A phenylalanine sits on a helix of the target, with a pair of serines about a turn further along, so that an aromatic ring and small hydrogen-bonding groups share one patch of surface. The target is the pentacotripeptide-repeat region of a PRORP domain-containing protein from Pentapetalae, and the binder is a 73-residue minibinder with two helices. Every structure here is computed, and each gain or loss in binding reflects how a prediction model rates the variant's interface, with nothing measured.

Target sequence: MVEGYRSNGKMEAAREVFEAMPQRNFFVWSSMISGYCKKGDVREAKFIFDRIPVRNLVNWNSLISGYAQNGFSEEALKAFGKMQAEGFEPDEVTVVSVLSACAQSGRLDVGKNIHDMLGHKRIKLSQIVLNALVDMSGHSWTVQGGS

Starting binder: SEERREGVRFVRENNESHFRQALDSLDSRLEELEESDDDSDENRRRIRNIKRERRTVRRDEREMLRQLRRMLR

Here is the predicted structure of the unmutated complex.
Amino acid sequence: MVEGYRSNGKMEAAREVFEAMPQRNFFVWSSMISGYCKKGDVREAKFIFDRIPVRNLVNWNSLISGYAQNGFSEEALKAFGKMQAEGFEPDEVTVVSVLSACAQSGRLDVGKNIHDMLGHKRIKLSQIVLNALVDMSGHSWTVQGGS
Amino acid sequence: SEERREGVRFVRENNESHFRQALDSLDSRLEELEESDDDSDENRRRIRNIKRERRTVRRDEREMLRQLRRMLR
């Protein structure tokens, strides 16, 4: 009870500051999106995201990660599709979030498409990406690309 | 007010976290390119672009901090 009230008070105070700022850089927008997502308020995070005049990859990643972390797997996948349709290339952060959403939703078709994309785009397979691929598959397979 | 100060602290701290991560990424990339044996014009252009972006990110952060300080007055 007390923790919930304190958390809401922080976001309310942050929101008043955010609304009073004459100019906002990319990081301020993503900070608000991340803040609402951490308290589980993905609806408000989406409202903030929709207000961004010119979006960059960091803004998209904040929304997709927020959806995935809060169990909104289909919304994460839809946002990923829109990001690509707008011409943004996924990076490692994008891939990890989307693979998490695929694992949660059982959308192995989308996960397979991402796996194929990694081969074509030569996105570096970090241990974080490799772990996400393993979690999505639900199998004990060893990632063949090089752990 | 105390609420105003709390809000400014929240925004500043979360923005600073994103800013620091962005700078660290740019600095790591710059180090890698400057230490490579690649002398091509393309590699020189990448180095110049990263240095320019680093300056822009630093400038934008300073301006944002000035705005936040003014909101506490």

That phenylalanine is the target's Phe27, and the serines are Ser30 and Ser31. The binder's first helix meets this patch with Asn14, Asn15, His18 and Ala22. Nearer its start, the same helix lays Val8, Phe10 and Val11 over a mostly nonpolar surface that includes target Met11, Ala14 and Val17. From the second helix, Met64, Gln67, Leu68 and Met71 gather around target Met21 and the loop that follows it.

The first round makes the changes A22S, R29K and R58K, and the result is a better predicted binder. Binder Ser22 rests against target Phe27 as the alanine did, adding a hydroxyl while staying small. Positions 29 and 58 keep their positive charge and have no lasting contact with the target before or after. The contacts do not reveal which change helps, and all three are carried into the running best.

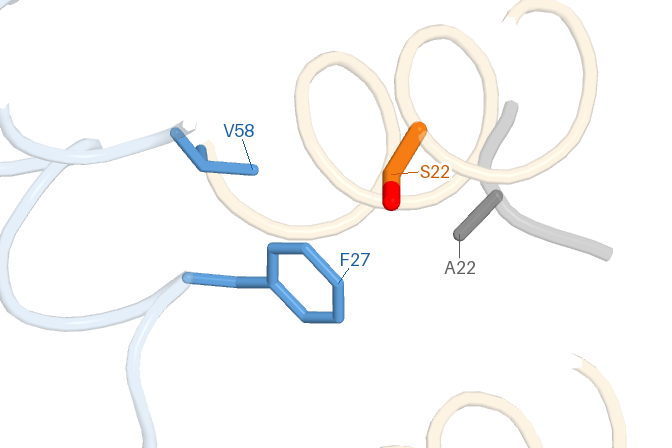
A22S beside target Phe27 and Val58, with the old side chain in gray, the new one in orange and target residues in blue. Dashes in these pictures mark polar contacts in a single prediction; the text goes by what most predictions agree on, which may be fewer bonds.

With L33A, the design ranks about the same. Neither the leucine nor the shorter alanine engages the target. Binder His18 loses its packing on target Ser31, and binder Gln67 its packing on target Gln23, without evident cost. Leu33 stays.

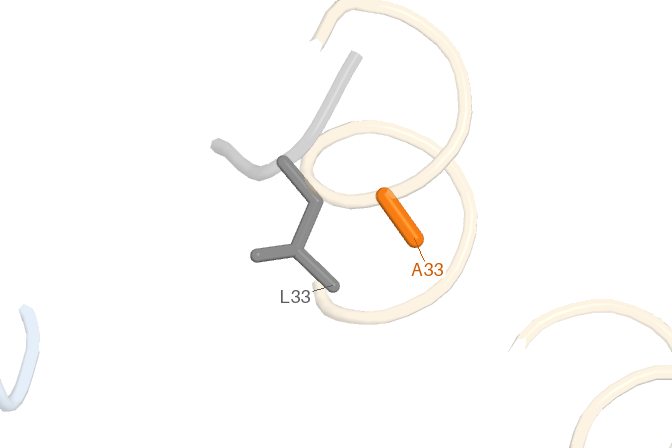
L33A, with no target residue near enough to be drawn.

R20K leaves the ranking essentially level. One long, positive side chain replaces another at a binder position that has no regular partner on the target. A few contacts shift elsewhere, including a lost hydrogen bond from binder Asn15 to target Asn25, and the change is not kept.

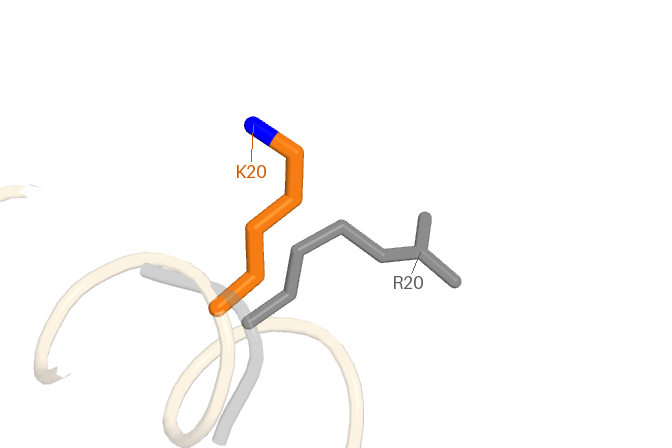
R20K, with no target residue within drawing range.

The next round combines G7T, S22G and E63Y, which the calculation strongly disfavors. The variant cannot be placed on the target with confidence, so only the old contacts offer clues. Binder Gly7 lies just over target Ala13, Ala14 and Val17, where a branched threonine may not fit. Glycine at 22 removes a side chain that met target Phe27 and tends to loosen a helix, while tyrosine replaces a glutamate that only grazed target Gln23. Any of these could contribute.

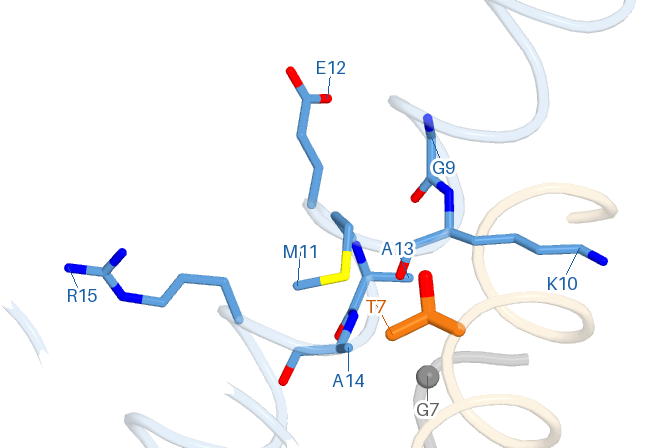
G7T, with the variant laid onto the earlier design's pose, near target Lys10, Ala13 and Ala14.

E32R, E61S and L68N together give a far poorer predicted binder, again with no dependable placement. Binder Leu68 had lain against target Met21, and a polar asparagine is a doubtful partner for that greasy side chain. Binder Glu32 had skirted target Arg122 and Lys124, so arginine would bring positive charge toward positive charge. Glu61 had only a faint contact with target Asn25 and Phe27. The round cannot separate these effects.

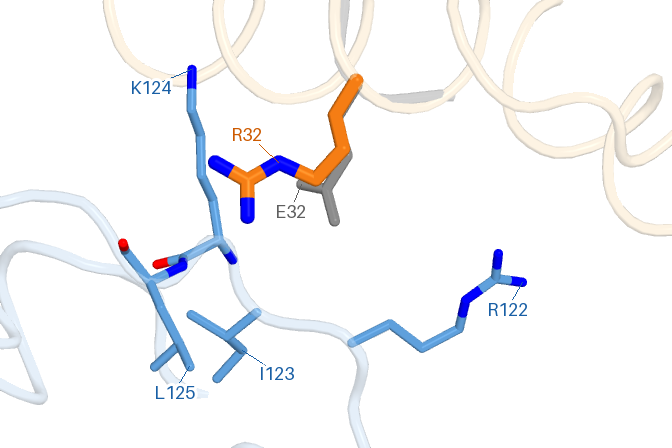
E32R, superposed on the earlier design's pose, near target Arg122 and Lys124.

When E6K, V8F and F19I are made together, the design ranks worse. Binder Glu6 lay against target Lys10, and the lysine that replaces it gives up the contact, plausibly because the charges now repel. Phe8 still meets target Val17, finding no new partner for its larger ring, and Ile19 meets target Phe27 as Phe19 did. The charge reversal is a reasonable suspect, though it is not tested alone. None of the three is retained.

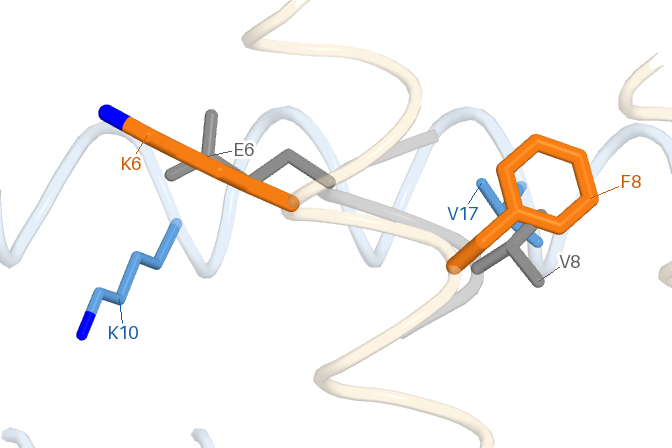
V8F and E6K with target Lys10 and Val17.

E32Q is neither favored nor disfavored by the calculation. Removing the binder's negative charge ends its marginal contact with target Arg122 and Lys124, while binder His18 trades packing on target Ser31 for Val58. Any attraction between those charges seems to add little, and the running best is unchanged.

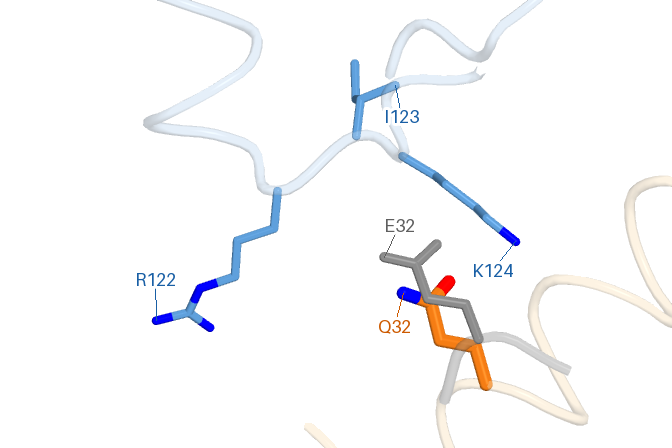
E32Q near target Arg122, Ile123 and Lys124.

For E63L, the ranking again holds roughly steady. The binder's glutamate only brushed target Gln23, and the leucine finds no stable partner at all. A hydrophobic side chain apparently earns nothing where there is no surface for it to cover, and Glu63 remains.

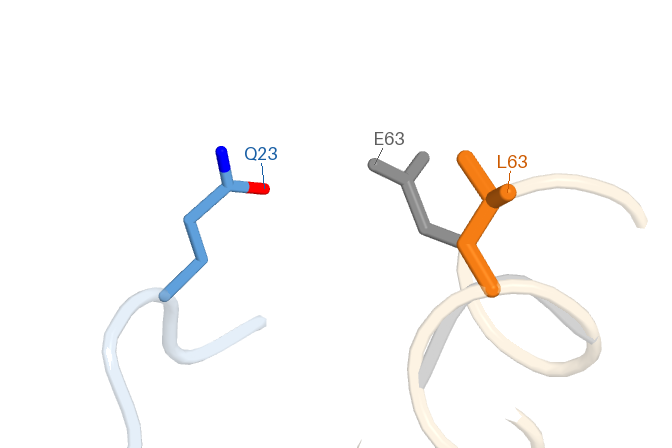
E63L near target Gln23.

S25I yields a poorer predicted binder. Binder Ser25 sits at the fringe of the interface, just reaching target Asp91. Isoleucine extends toward Glu92 and Val93 as well but settles firmly on none of them. Meanwhile, binder Asn15 loses its hydrogen bond to target Asn25, and binder His18 loses its bond to the backbone of target Ser30. A bulky nonpolar group may suit this acidic edge poorly and nudge the helix out of position.

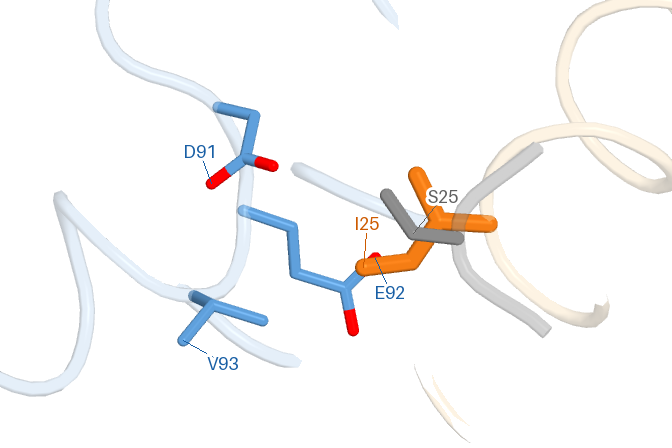
S25I beside target Asp91, Glu92 and Val93.

The set V8I, R12I and H18N ranks worse. Binder Ile8 keeps the valine's contact with target Val17, and position 12 stays clear of the target. The visible difference is at 18, where the histidine lay against target Phe27, Ser30 and Ser31 and formed hydrogen bonds to the Ser30 backbone and to Ser34. The shorter asparagine still touches Phe27 and Ser30 but makes neither bond. This is the likeliest source of the decline, although the other changes cannot be excluded.

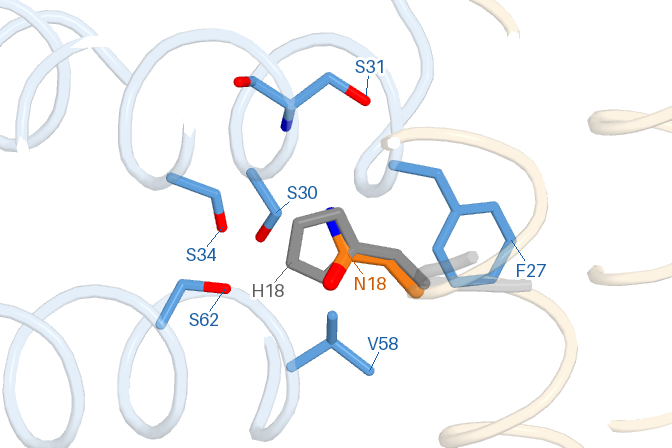
H18N among target Phe27, Ser30, Ser31 and Ser34.

A round with F19L, E61S and E63K is disfavored by the calculation. Binder Leu19 stays on target Phe27, Ser61 is as loosely associated with target Asn25 and Phe27 as the glutamate was, and Lys63 drops a slight contact with target Gln23. Elsewhere, binder Val11 comes away from target Val17. These small shifts offer no clear explanation, and the changes are set aside.

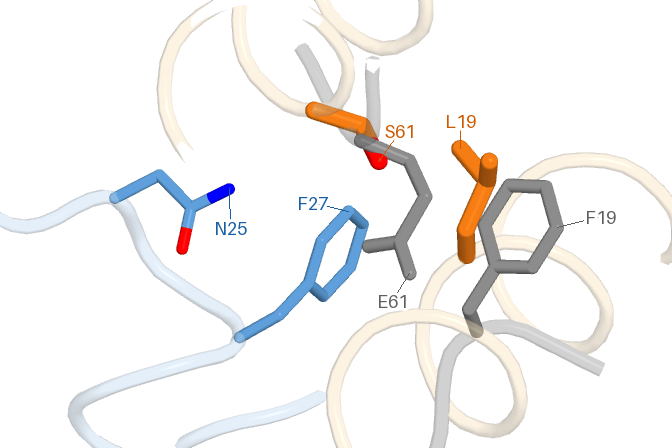
E61S and F19L near target Asn25 and Phe27.

S25D ranks far worse than the running best. The new aspartate places a negative charge close to target Asp91, and repulsion is the natural inference. Since isoleucine also loses ground here, this binder position seems to prefer a small, neutral side chain, with a like charge costing more than added bulk.

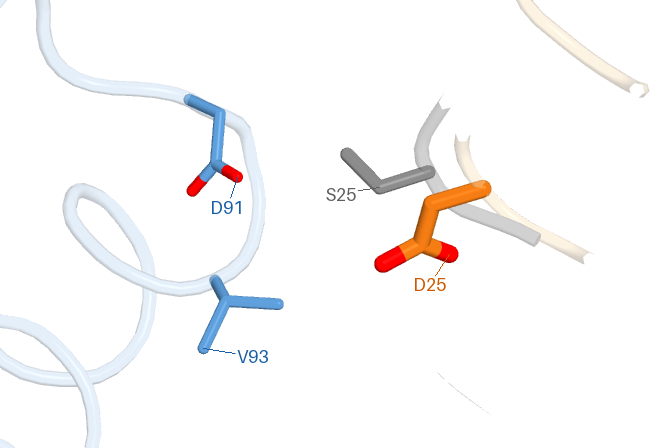
S25D beside target Asp91 and Val93.

With H18R, the design becomes a poorer predicted binder. Arginine keeps the hydrogen bond to target Ser34 and reaches on to Ser62, but it abandons the packing on Phe27 and Ser31 and the bond to the Ser30 backbone. A new hydrogen bond thus does not ensure a gain. The histidine's compact ring appears to combine packing and polar contact in a way that neither arginine nor asparagine reproduces, and His18 stays.

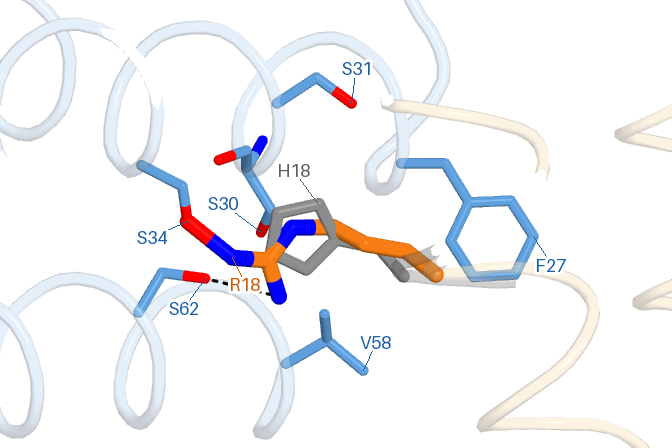
H18R among target Phe27, Ser30, Ser31, Ser34 and Ser62.

The calculation favors the next change, N15S. Binder Asn15 had a hydrogen bond to target Asn25 and a backbone-mediated one to Ser31. The serine lets go of Asn25 and bonds to the backbone of Phe27 and to Ser31, while still lying against Phe27. Its neighbour, binder Asn14, gains a bond to the Ser31 backbone, though binder Met64 loses touch with target Met21 and Asn25. A short hydroxyl side chain probably lets the two helices sit close and bond directly. Ser15 joins the running best.

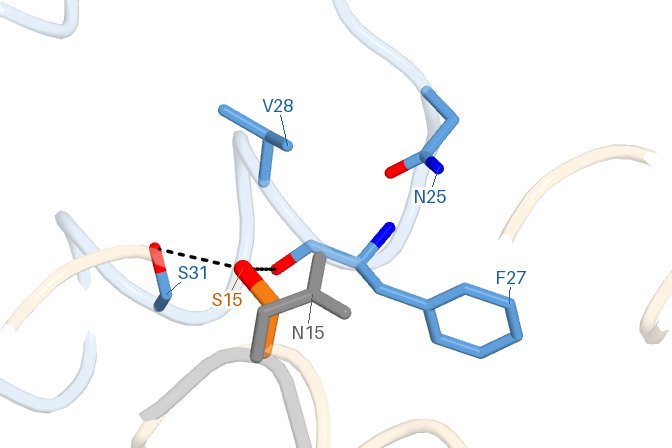
N15S with target Asn25, Phe27, Val28 and Ser31.

F19I, this time alone, makes a better predicted binder. Both side chains lie against target Phe27, so that ring does not need an aromatic partner here. Binder Asp60 gains a contact with target Asn25, and binder Glu3 is no longer close to the like charge of target Glu16, although the new bond from binder Asn14 disappears. The branched side chain may allow slightly better seating. Its earlier appearance in a losing variant came with two other changes and with Asn15 still present, which shows how little a combined result says about one member. Ile19 is carried forward.

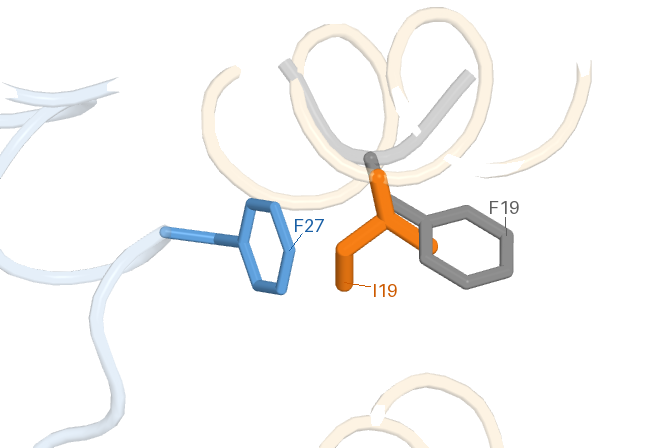
F19I against target Phe27.

After S15H, the design ranks far worse. The histidine restores a hydrogen bond to target Asn25 and adds packing on Val28, but it loses the bond to the Phe27 backbone and holds Ser31 through a backbone bond, much as asparagine did. The ring is probably too large for a spot where serine fits closely, and Ser15 is retained.

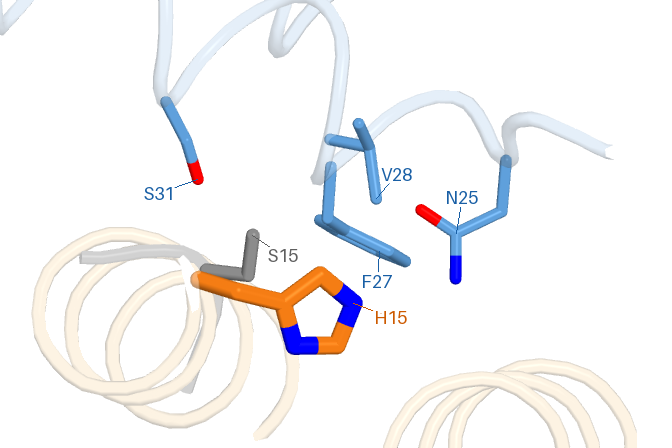
S15H with target Asn25, Phe27, Val28 and Ser31.

G7I produces a far poorer predicted binder. The binder's glycine hardly touched target Ala13, Ala14 and Val17, whereas isoleucine presses on all of them. Although that looks like useful hydrophobic contact, the outcome suggests that the helices approach too closely here to admit a branched side chain. The earlier variant containing Thr7 is consistent with this reading.

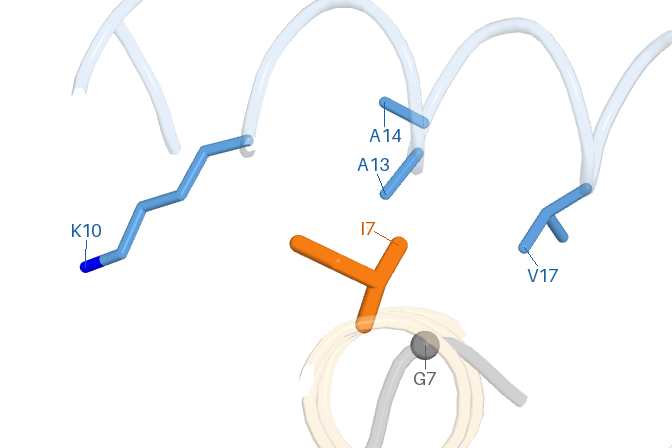
G7I facing target Lys10, Ala13, Ala14 and Val17.

The combination of V11Y, H18N and Q67W is heavily disfavored by the calculation. Binder Val11 covered target Ala14 and Val17, while the tyrosine also pushes in among Phe18, Met21, Ser31 and Met32 and bonds to the Ala14 backbone. Binder Asn18 again lacks the histidine's hydrogen bonds, and Trp67 forfeits the glutamine's bond to the backbone of target Gln23. Binder Val8 and Leu68 also part from target Val17 and Met21. The large rings may be prying the surfaces apart, but no single change can be blamed.

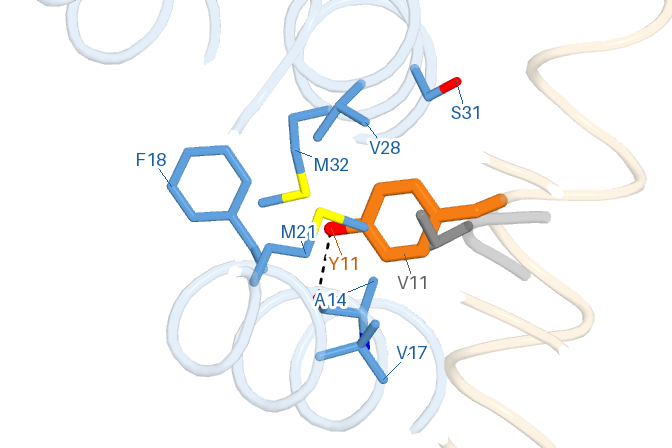
V11Y among target Ala14, Val17, Phe18, Met21, Ser31 and Met32.

F10N, V11Y and S15T together rank far worse, and the model finds no convincing arrangement of the complex. Binder Phe10 had covered target Met11, Ala14 and Gly35, a surface that a small polar asparagine would probably serve poorly. Tyrosine again enlarges position 11, and threonine adds a methyl group in the close quarters around Ser15. Each is a plausible liability, and none is kept.

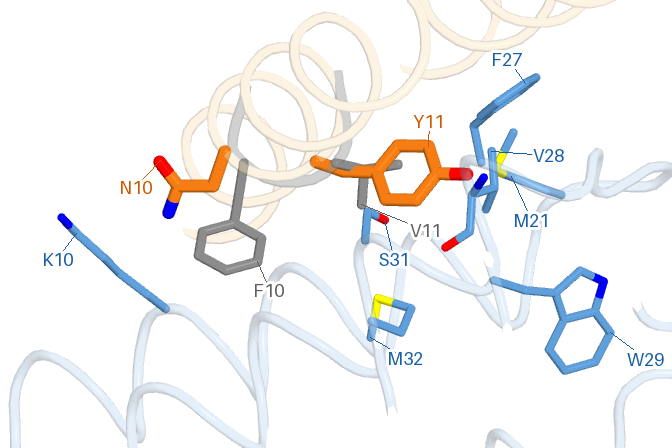
V11Y and F10N, overlaid on the earlier design's pose, near target Lys10, Met21, Ser31 and Met32.

The best design overall carries N15S, F19I, A22S, R29K and R58K. It is a far better predicted binder than the starting design, and its interface is modelled with confidence.

Final binder: SEERREGVRFVRENSESHIRQSLDSLDSKLEELEESDDDSDENRRRIRNIKRERRTVKRDEREMLRQLRRMLR

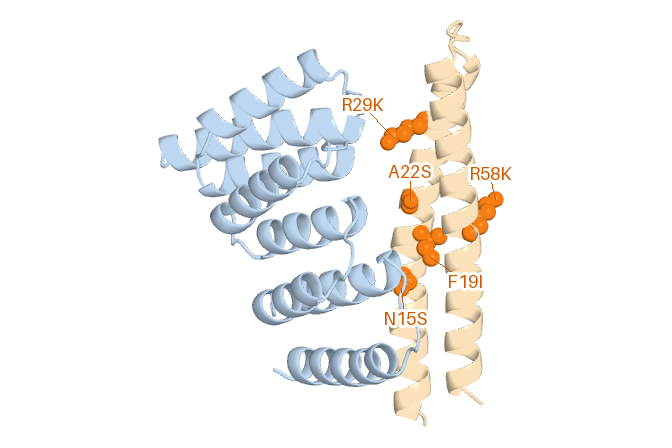
The whole final complex, with the target in pale blue, the binder in pale orange and the side chains that differ from the start as orange spheres.

On this target, the predictions favor a close fit around Phe27 and the neighbouring serines. The best-supported choices on the binder are a small hydroxyl side chain at 15, bonding to the Phe27 backbone and Ser31, histidine at 18, bonding to the Ser30 backbone and Ser34, and isoleucine at 19 against the ring. Ser22 and Val57 complete that cover.

The target's nonpolar surface from Met11 to Met21 is best matched, among the designs tried, by glycine at binder position 7, valines at 8 and 11, and phenylalanine at 10. On the second helix, Met64, Leu68 and Met71 supply hydrophobic contact with target Val28, Met21 and Ala20, while Asp60 and Gln67 bond to the loop at target Asn25 and Gln23. Apart from Gly7, these preferences rest on modelled contacts or combined changes and are less certain.

The calculations argue against bulk at binder positions 7 and 15, and probably 11, even when it adds contacts. They also disfavor an acidic or large hydrophobic residue at 25, beside target Asp91, and possibly a positive charge at 6, beside target Lys10. The single changes tried at binder positions 20, 32, 33 and 63, at or beyond the edge of the interface, leave predicted binding much as it was.